# Fitting a minibinder to a bacterial cyclic nucleotide-binding domain

The target is a bacterial protein containing a cyclic nucleotide-binding domain, and the chain shown may be only one domain of it. The binding site spans several beta strands and the neighboring helices, with hydrophobic and polar side chains close together. The binder is a 91-residue helical minibinder.

Target sequence: MNSVEYSDGSMLFKKKEKASNFYVLKSGEVQLFDPDKNKTLAVLKPGASFGEQAILAGGVRSVSAKAIGNVVCIEISANALKQMLENSPGIIKSVFEALLLQLYMHNDLRGKGYPFNMS

Starting binder sequence: SYEDVVEKVKELFAKLEKSDDEKVKEYAEKIRSAFISALVEVNEDLDEDDFIEKLIEAFRKLVREMEEEAEDDEELKEIAKKLIELIKELQ

Modelled complex:
Amino acid sequence: MNSVEYSDGSMLFKKKEKASNFYVLKSGEVQLFDPDKNKTLAVLKPGASFGEQAILAGGVRSVSAKAIGNVVCIEISANALKQMLENSPGIIKSVFEALLLQLYMHNDLRGKGYPFNMS
Amino acid sequence: SYEDVVEKVKELFAKLEKSDDEKVKEYAEKIRSAFISALVEVNEDLDEDDFIEKLIEAFRKLVREMEEEAEDDEELKEIAKKLIELIKELQ
Repeated sequence: MNSVEYSDGSMLFKKKEKASNFYVLKSGEVQLFDPDKNKTLAVLKPGASFGEQAILAGGVRSVSAKAIGNVVCIEISANALKQMLENSPGIIKSVFEALLLQLYMHNDLRGKGYPFNMS
Repeated sequence: SYEDVVEKVKELFAKLEKSDDEKVKEYAEKIRSAFISALVEVNEDLDEDDFIEKLIEAFRKLVREMEEEAEDDEELKEIAKKLIELIKELQ
């Protein structure tokens, strides 16, 4: 896990880029947008996580993310998440297994490659 | 118990997933983020009490926000109630 900083207007990731990590926003704001539709989808505030769905799907970013003001994030790789949960013997592991199962069953992920196994 | 917490989490997300309500969908994202952020903040220590404390703090903030925005949105009110029940189970 790494703390990373972005200046105002910097891109954290772009639509269609291959996803290998996700983020937790610690300070500043992040705009999620679809550049093809010229449409803002959300403005995230500190405490929000983002980019994790592409990690679970084993795919590409479905949106772009841009810094509004100076932004500090924690950057987490798919492997780091796997290690954290493997080392979590208690309620943490059980809750996240339930959470990921719900996402897996209700997303169109069952017919796609799954890059991340939480069993 | 862990099993009671897990069951309430499953029930919550099953309800969130079925919703066509735009505000409910927005809060579903925020609720998921609370779990992920709590995990990241306890990182290498993996302290269950710290994880639970951070989760409860985030959930209480979300409940207050949902109650302020709900007005006539009965589905959003029901989600807020389920989150309150989860908070109680975590304590």

All structures and outcomes here come from computational prediction, with nothing measured in the laboratory. Each candidate carries one or more edits to the binder and is compared with the incumbent, the best design up to that point.

## The strand contact and the flanking helices

The first candidate has leucine in place of Ser33, in the binder's second helix, and the modelled interaction gets weaker. Serine lies against target Ala48 and hydrogen-bonds to both the backbone and side chain of target Ser49. Leucine is bulkier and has no hydroxyl, which probably explains the loss, although the model cannot place this candidate reliably.

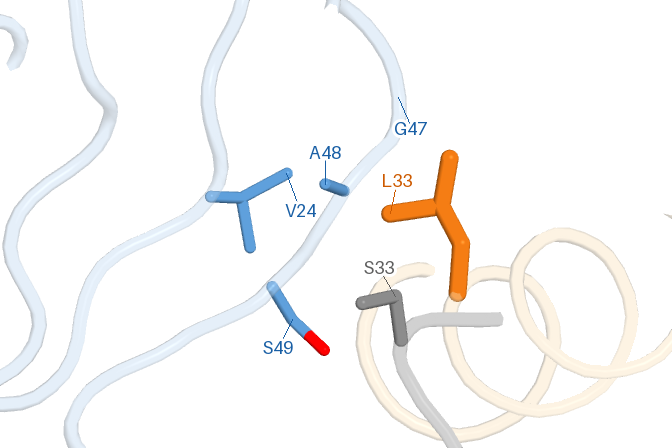
Leucine in place of Ser33 near target Gly47, Ala48 and Ser49, with the old side chain gray, the new one orange and target residues blue. These views use one predicted model apiece and draw its polar contacts as dashes; the discussion ignores those that don't recur across predictions.

Arginine in place of Glu48, in the third helix, is disfavored by the calculation. The glutamate rests on target Ile91 and hydrogen-bonds to its backbone. An acid suits the exposed backbone NH groups at the start of a helix, and arginine plausibly cannot fill that role. Its own contacts remain uncertain.

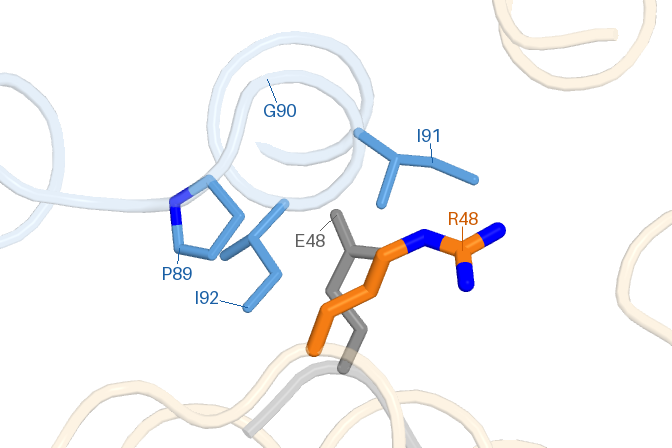
Arginine in place of Glu48, beside target Pro89, Gly90, Ile91 and Ile92.

With phenylalanine in place of Tyr2, serine in place of Glu17 and valine in place of Asn43, the modelled interaction weakens. Tyr2, in the first helix, covers target Gly90 and Ile91, while Glu17, farther along, meets target His106. The loop residue Asn43 touches target Met1 and Met84. No dependable arrangement emerges, and the blame cannot be divided among the edits.

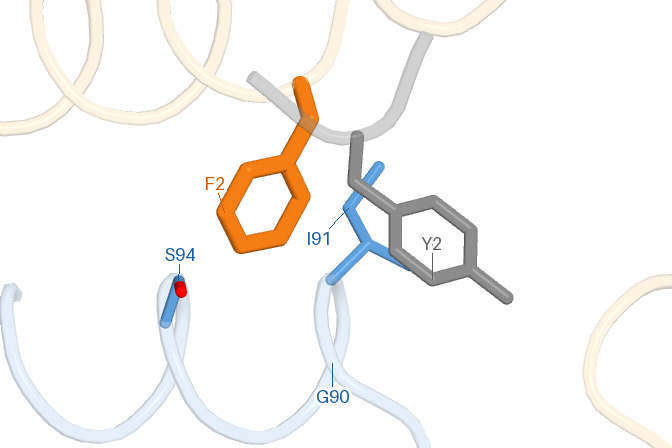
Phenylalanine in place of Tyr2, with target Gly90, Ile91 and Ser94.

Proline in place of Leu46, in the loop before the third helix, leaves the calculation essentially unchanged. Leucine leans on target Asn87, whereas proline only grazes target Asn87, Ser88 and Pro89. This peripheral contact seems to contribute little, and the incumbent keeps its leucine.

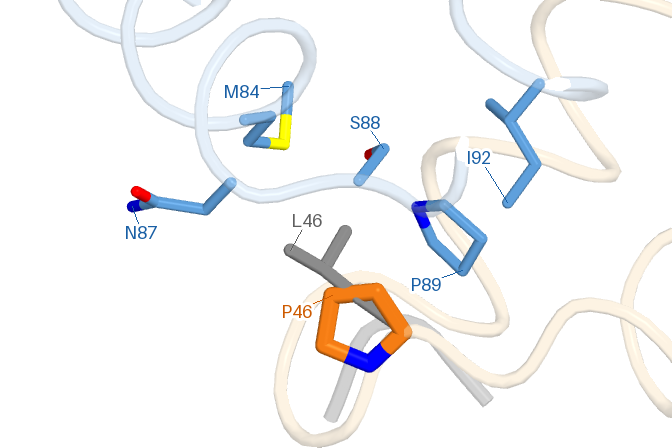
Proline in place of Leu46, near target Asn87, Ser88 and Pro89.

The next candidate combines phenylalanine in place of Ser33, leucine in place of Phe51 and methionine in place of Ile52. The calculation disfavors it. Besides removing the serine's hydroxyl, it alters third-helix residues that cover target Ile91, Ile92 and Phe96. Lost hydrogen bonds or poorer packing could each be responsible, and the predicted complex is too uncertain to say.

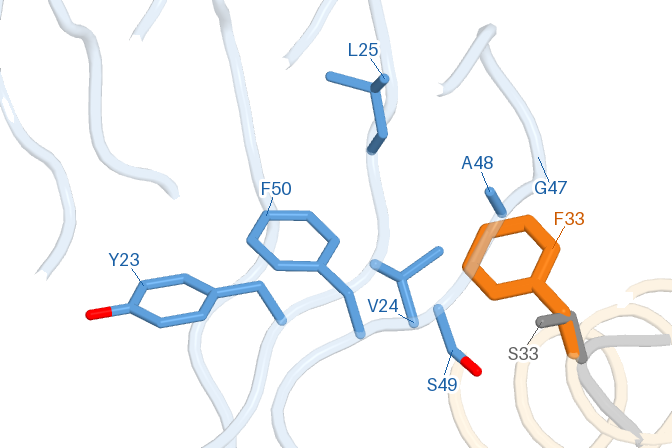
Phenylalanine in place of Ser33, overlaid on the earlier design's pose near target Gly47, Ala48 and Ser49.

## The hydrophobic center and its surroundings

Phenylalanine in place of Ile36, in the second helix, makes the modelled interaction much stronger. Isoleucine touches target Phe22, Ser49 and Glu52. The ring keeps those partners and also reaches target Phe96, Leu99 and Leu103, apparently filling a hydrophobic space between strands and helix. Binder Ser37 loses its hydrogen bond to the backbone of target Gly47, evidently an affordable price. This candidate becomes the incumbent.

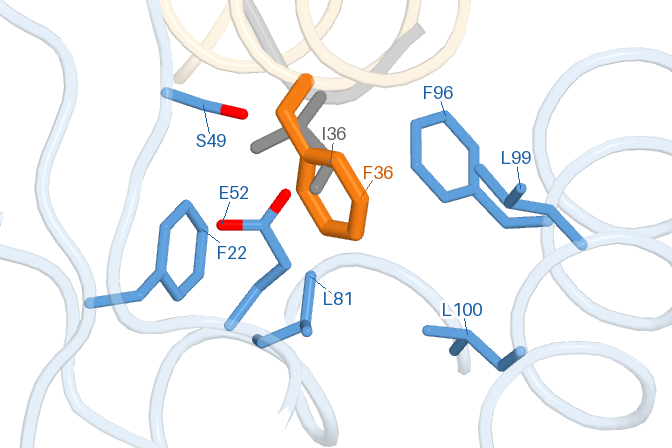
Phenylalanine in place of Ile36, among target Phe22, Ser49, Glu52, Phe96 and Leu99.

Asparagine in place of both Arg32 and Leu39 is heavily disfavored. In the incumbent, Arg32 forms a salt bridge with target Glu52 and touches target Leu103, while Leu39 nestles against target Met84, Leu85 and Phe96. A short, neutral amide can replace neither the charge nor the hydrophobic surface. Either loss could matter, and the model offers no trustworthy structure.

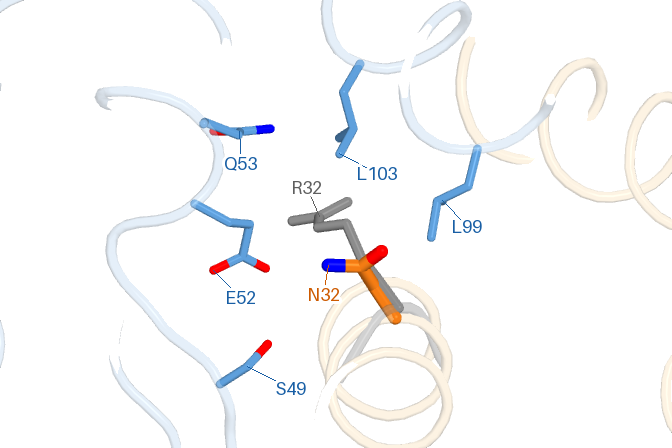
Asparagine in place of Arg32, superimposed on the earlier design's pose near target Ser49, Glu52 and Leu103.

The modelled interaction also weakens sharply with asparagine in place of Ser33 and proline in place of Phe35. This pair alters the residue bonded to target Ser49 and removes a ring lying on target Val95, Phe96 and Leu99. Proline also lacks the backbone NH that a helix needs, so it may distort the second helix. How this candidate would sit is unresolved.

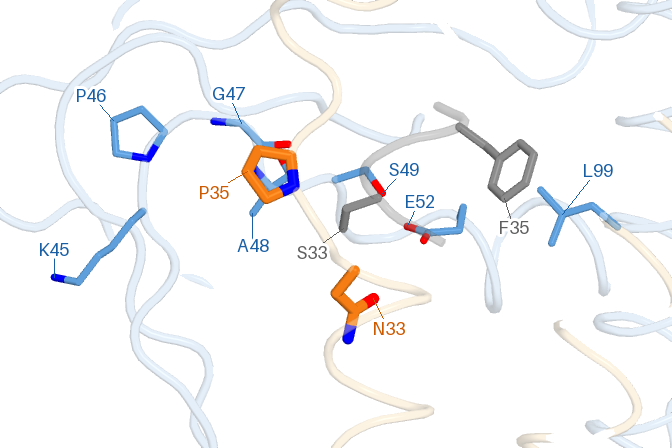
Proline in place of Phe35 and asparagine in place of Ser33, laid onto the earlier design's pose near target Ala48, Ser49 and Leu99.

Tyrosine in place of Val6, in the first helix, is neither favored nor disfavored. Valine touches target Ser94 and Val95, while tyrosine extends over target Ser94, Glu97 and Ala98. Binder Glu48 and Leu90 gain contacts with target Ile91, but binder Lys10 loses target Ala98. These exchanges may cancel out, and the edit is not kept.

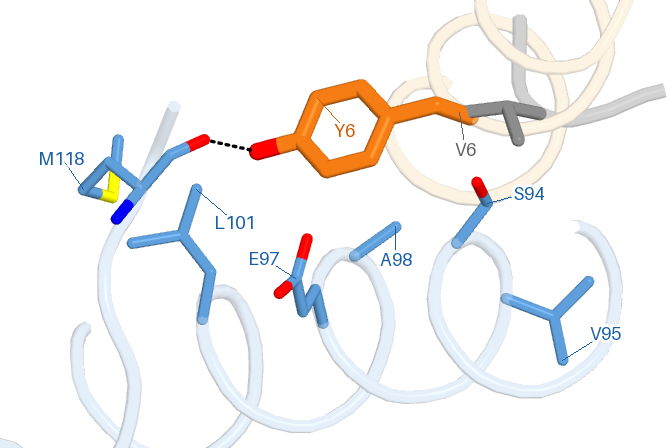
Tyrosine in place of Val6, beside target Ser94, Val95, Glu97 and Ala98.

With methionine in place of Phe36, the modelled interaction is far weaker. Methionine retains target Phe22, Glu52 and Phe96 and picks up target Leu81, but gives up target Ser49, Leu99 and Leu103. Binder Ser33 also packs less closely against the strand. Since isoleucine and methionine both fall short, this pocket seems to want the breadth of an aromatic ring as well as hydrophobicity.

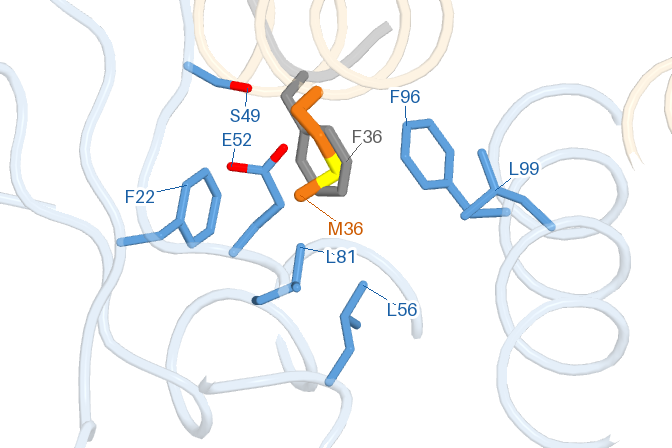
Methionine in place of Phe36, among target Phe22, Leu81, Phe96 and Leu99.

## The rim at target His106 and the strand at target Ser49

Leucine in place of Glu17 is favored by the calculation. Glutamate touches target Gln102 and His106 and hydrogen-bonds to the histidine. Leucine keeps both neighbors, adds target Leu103 and bonds to the histidine through its backbone. Some contacts shift elsewhere, but the likely gain is a nonpolar side chain covering more of the target helix. The edit joins Phe36 in the incumbent.

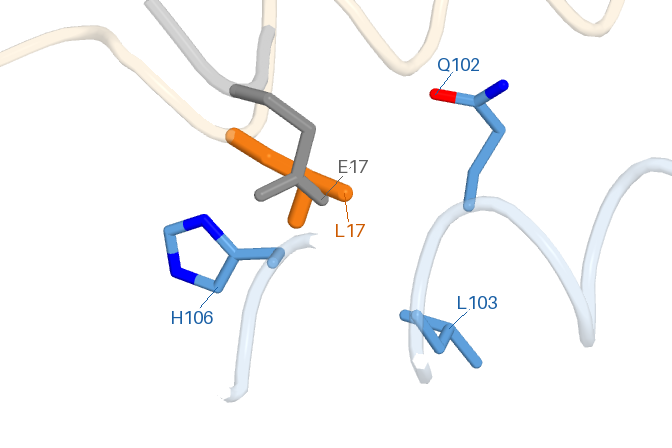
Leucine in place of Glu17, against target Gln102, Leu103 and His106.

Asparagine in place of Ser33, now on its own, makes the modelled interaction much weaker. It still hydrogen-bonds to target Ser49, but loses the bond to that residue's backbone and the contact with target Ala48. Binder Ser37 regains its bond to target Gly47 without making up the difference. Together with the leucine result, this suggests that the site needs serine's small size as well as its polarity.

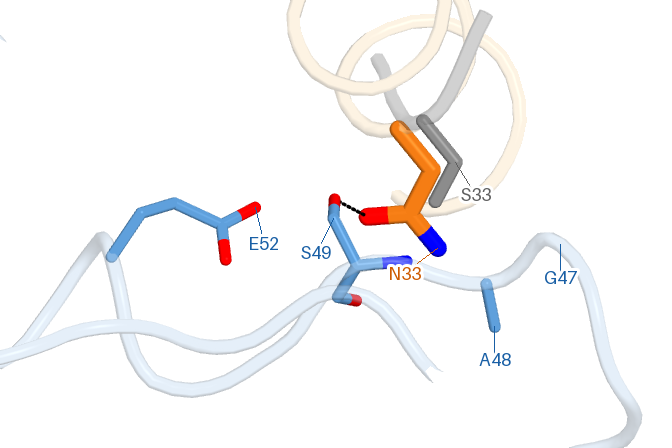
Asparagine in place of Ser33, near target Gly47, Ala48 and Ser49.

Another candidate has glycine in place of Ala14, asparagine in place of Glu29 and serine in place of Asn43, and the modelled interaction gets stronger. Position 14 in the first helix only brushes target Gln102, before and after, and position 43 keeps target Met1. In the second helix, Asn29 lightly meets target Phe116 and Asn117, where glutamate has no lasting partner. Binder Leu17 and Ala28 now also lie against target Phe116, so the target's tail may contribute. No single edit can be credited, and all three pass into the incumbent.

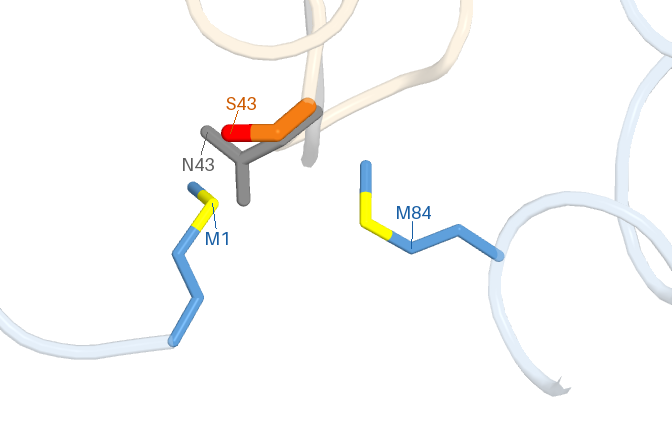
Serine in place of Asn43, with target Met1 and Met84.

On this updated binder, asparagine in place of Ser33 is again strongly disfavored. The bond to the backbone of target Ser49 disappears, along with close packing on that strand. Binder Leu17 and Ala28 also lose target Phe116, suggesting that a poor fit here is felt across the interface.

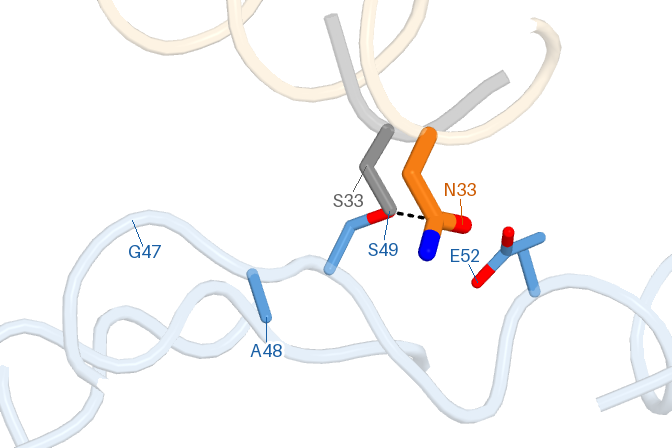
Asparagine in place of Ser33, beside target Ala48, Ser49 and Glu52.

Alanine in place of Val6, methionine in place of Lys25 and asparagine in place of Ser33 together give a far weaker modelled interaction. Ala6 still touches target Ser94, position 25 in the second helix has no consistent partner either way, and binder Val9 gains target Ala98 and Leu99. Asn33 shows the same losses on the strand as before and is the likely cause, given its effect alone.

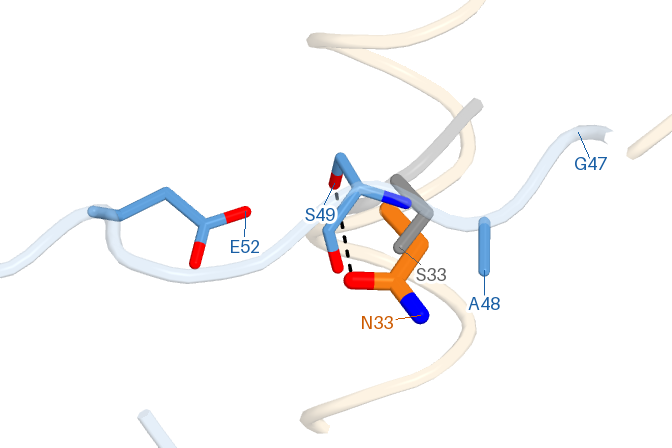
Asparagine in place of Ser33, shown with target Gly47, Ala48, Ser49 and Glu52.

## Around target Glu52 and along the helical face

The calculation favors lysine in place of Arg32 combined with lysine in place of Glu71. Lys32 preserves the salt bridge with target Glu52, adds a hydrogen bond to the backbone of target Ser49 and touches target Leu103. Position 71, in a loop, stays clear of the target. The contacts point toward Lys32, though the edits are not separated and overall charge changes too. Both are carried into the incumbent.

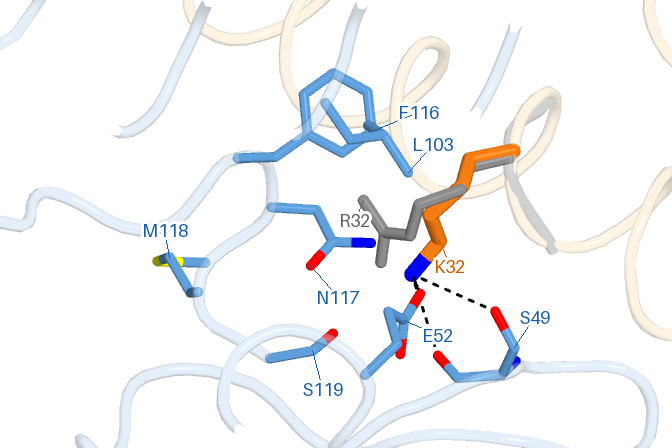
Lysine in place of Arg32, near target Ser49, Glu52 and Leu103.

Asparagine in place of Val6 makes no appreciable difference to the modelled interaction. It trades packing on target Ser94 for a hydrogen bond to that residue's backbone, with small gains and losses elsewhere. As with tyrosine, the position appears tolerant, and valine stays.

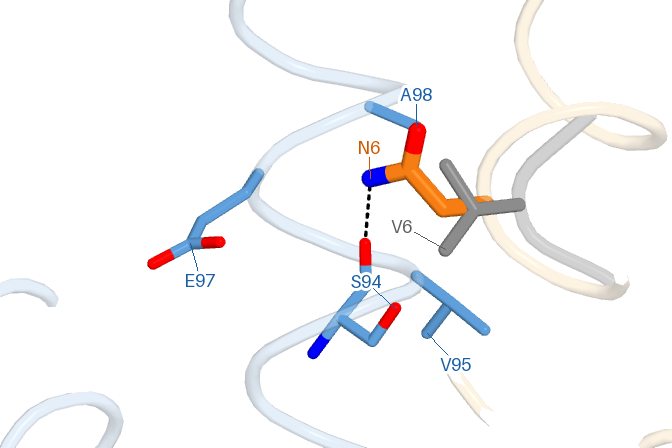
Asparagine in place of Val6, alongside target Ser94, Glu97 and Ala98.

With aspartate in place of Asn29, the calculation again comes out about level. Asparagine touches target Asn117, while aspartate has no persistent partner. That contact therefore seems dispensable, and the incumbent is unchanged.

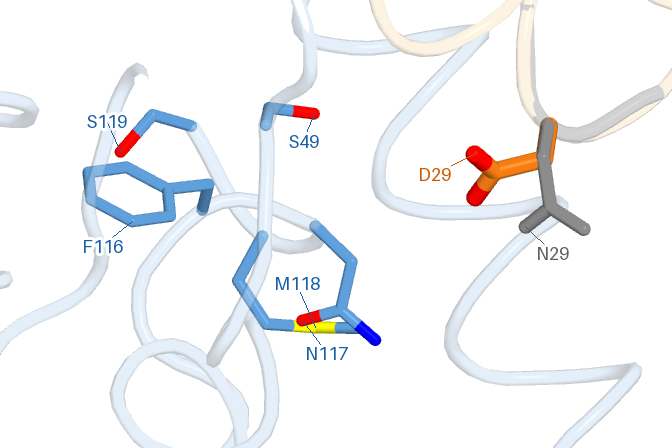
Aspartate in place of Asn29, near target Phe116 and Asn117.

Tyrosine in place of Lys32, tyrosine in place of Phe35 and phenylalanine in place of Leu39 together weaken the modelled interaction greatly. The charge paired with target Glu52 is gone, a hydroxyl is added to the ring facing target Val95, Phe96 and Leu99, and a larger residue must fit against target Met84 and Phe96. Crowding and the lost salt bridge are both plausible causes, but no reliable structure distinguishes them.

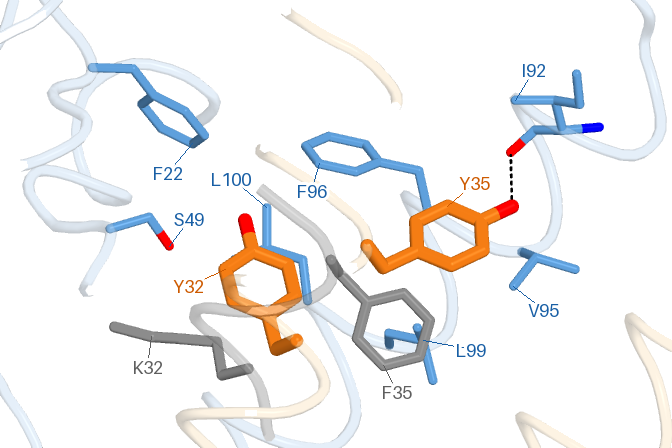
Tyrosine in place of Lys32 and Phe35, overlaid on the earlier design's pose near target Ser49, Val95, Phe96 and Leu99.

## The interface as a whole

The best design carries Gly14, Leu17, Asn29, Lys32, Phe36, Ser43 and Lys71. The calculation favors it over the starting binder by a wide margin and predicts its interface with confidence.

Final binder sequence: SYEDVVEKVKELFGKLLKSDDEKVKEYANKIKSAFFSALVEVSEDLDEDDFIEKLIEAFRKLVREMEEEAKDDEELKEIAKKLIELIKELQ

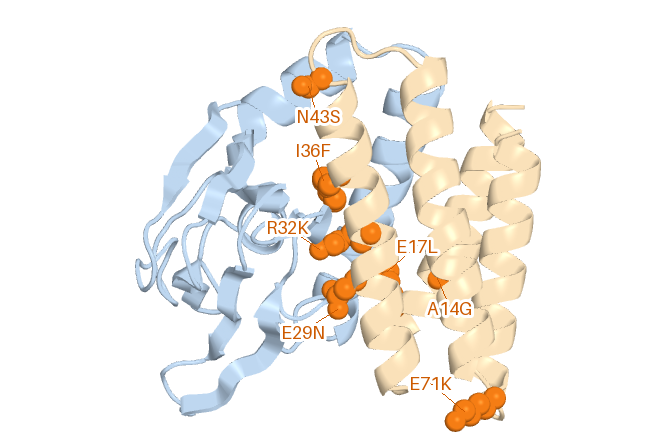
The final complex, with the target pale blue, the binder pale orange and side chains that differ from the start as orange spheres.

The predictions favor an interface centered on the binder's second helix. Position 36 wants phenylalanine between target Phe22, Phe96 and Leu99, with binder Phe35 and Leu39 covering the hydrophobic surface alongside. Position 33 wants a small serine that bonds to both the backbone and side chain of target Ser49. A positive charge at position 32 pairs with target Glu52, with lysine the apparent preference, though it is only tested alongside another edit.

At the flanks, the predictions favor leucine at binder position 17 against target Leu103 and His106, and glutamate at position 48 beside the backbone of target Ile91. Binder positions 6, 29 and 46 tolerate the alternatives tried singly. The edits to avoid are larger residues at 33, isoleucine or methionine at 36, and charge reversal at 48. Combinations that remove the charge at 32 or disturb Phe35 and Leu39 are also predicted to fare poorly.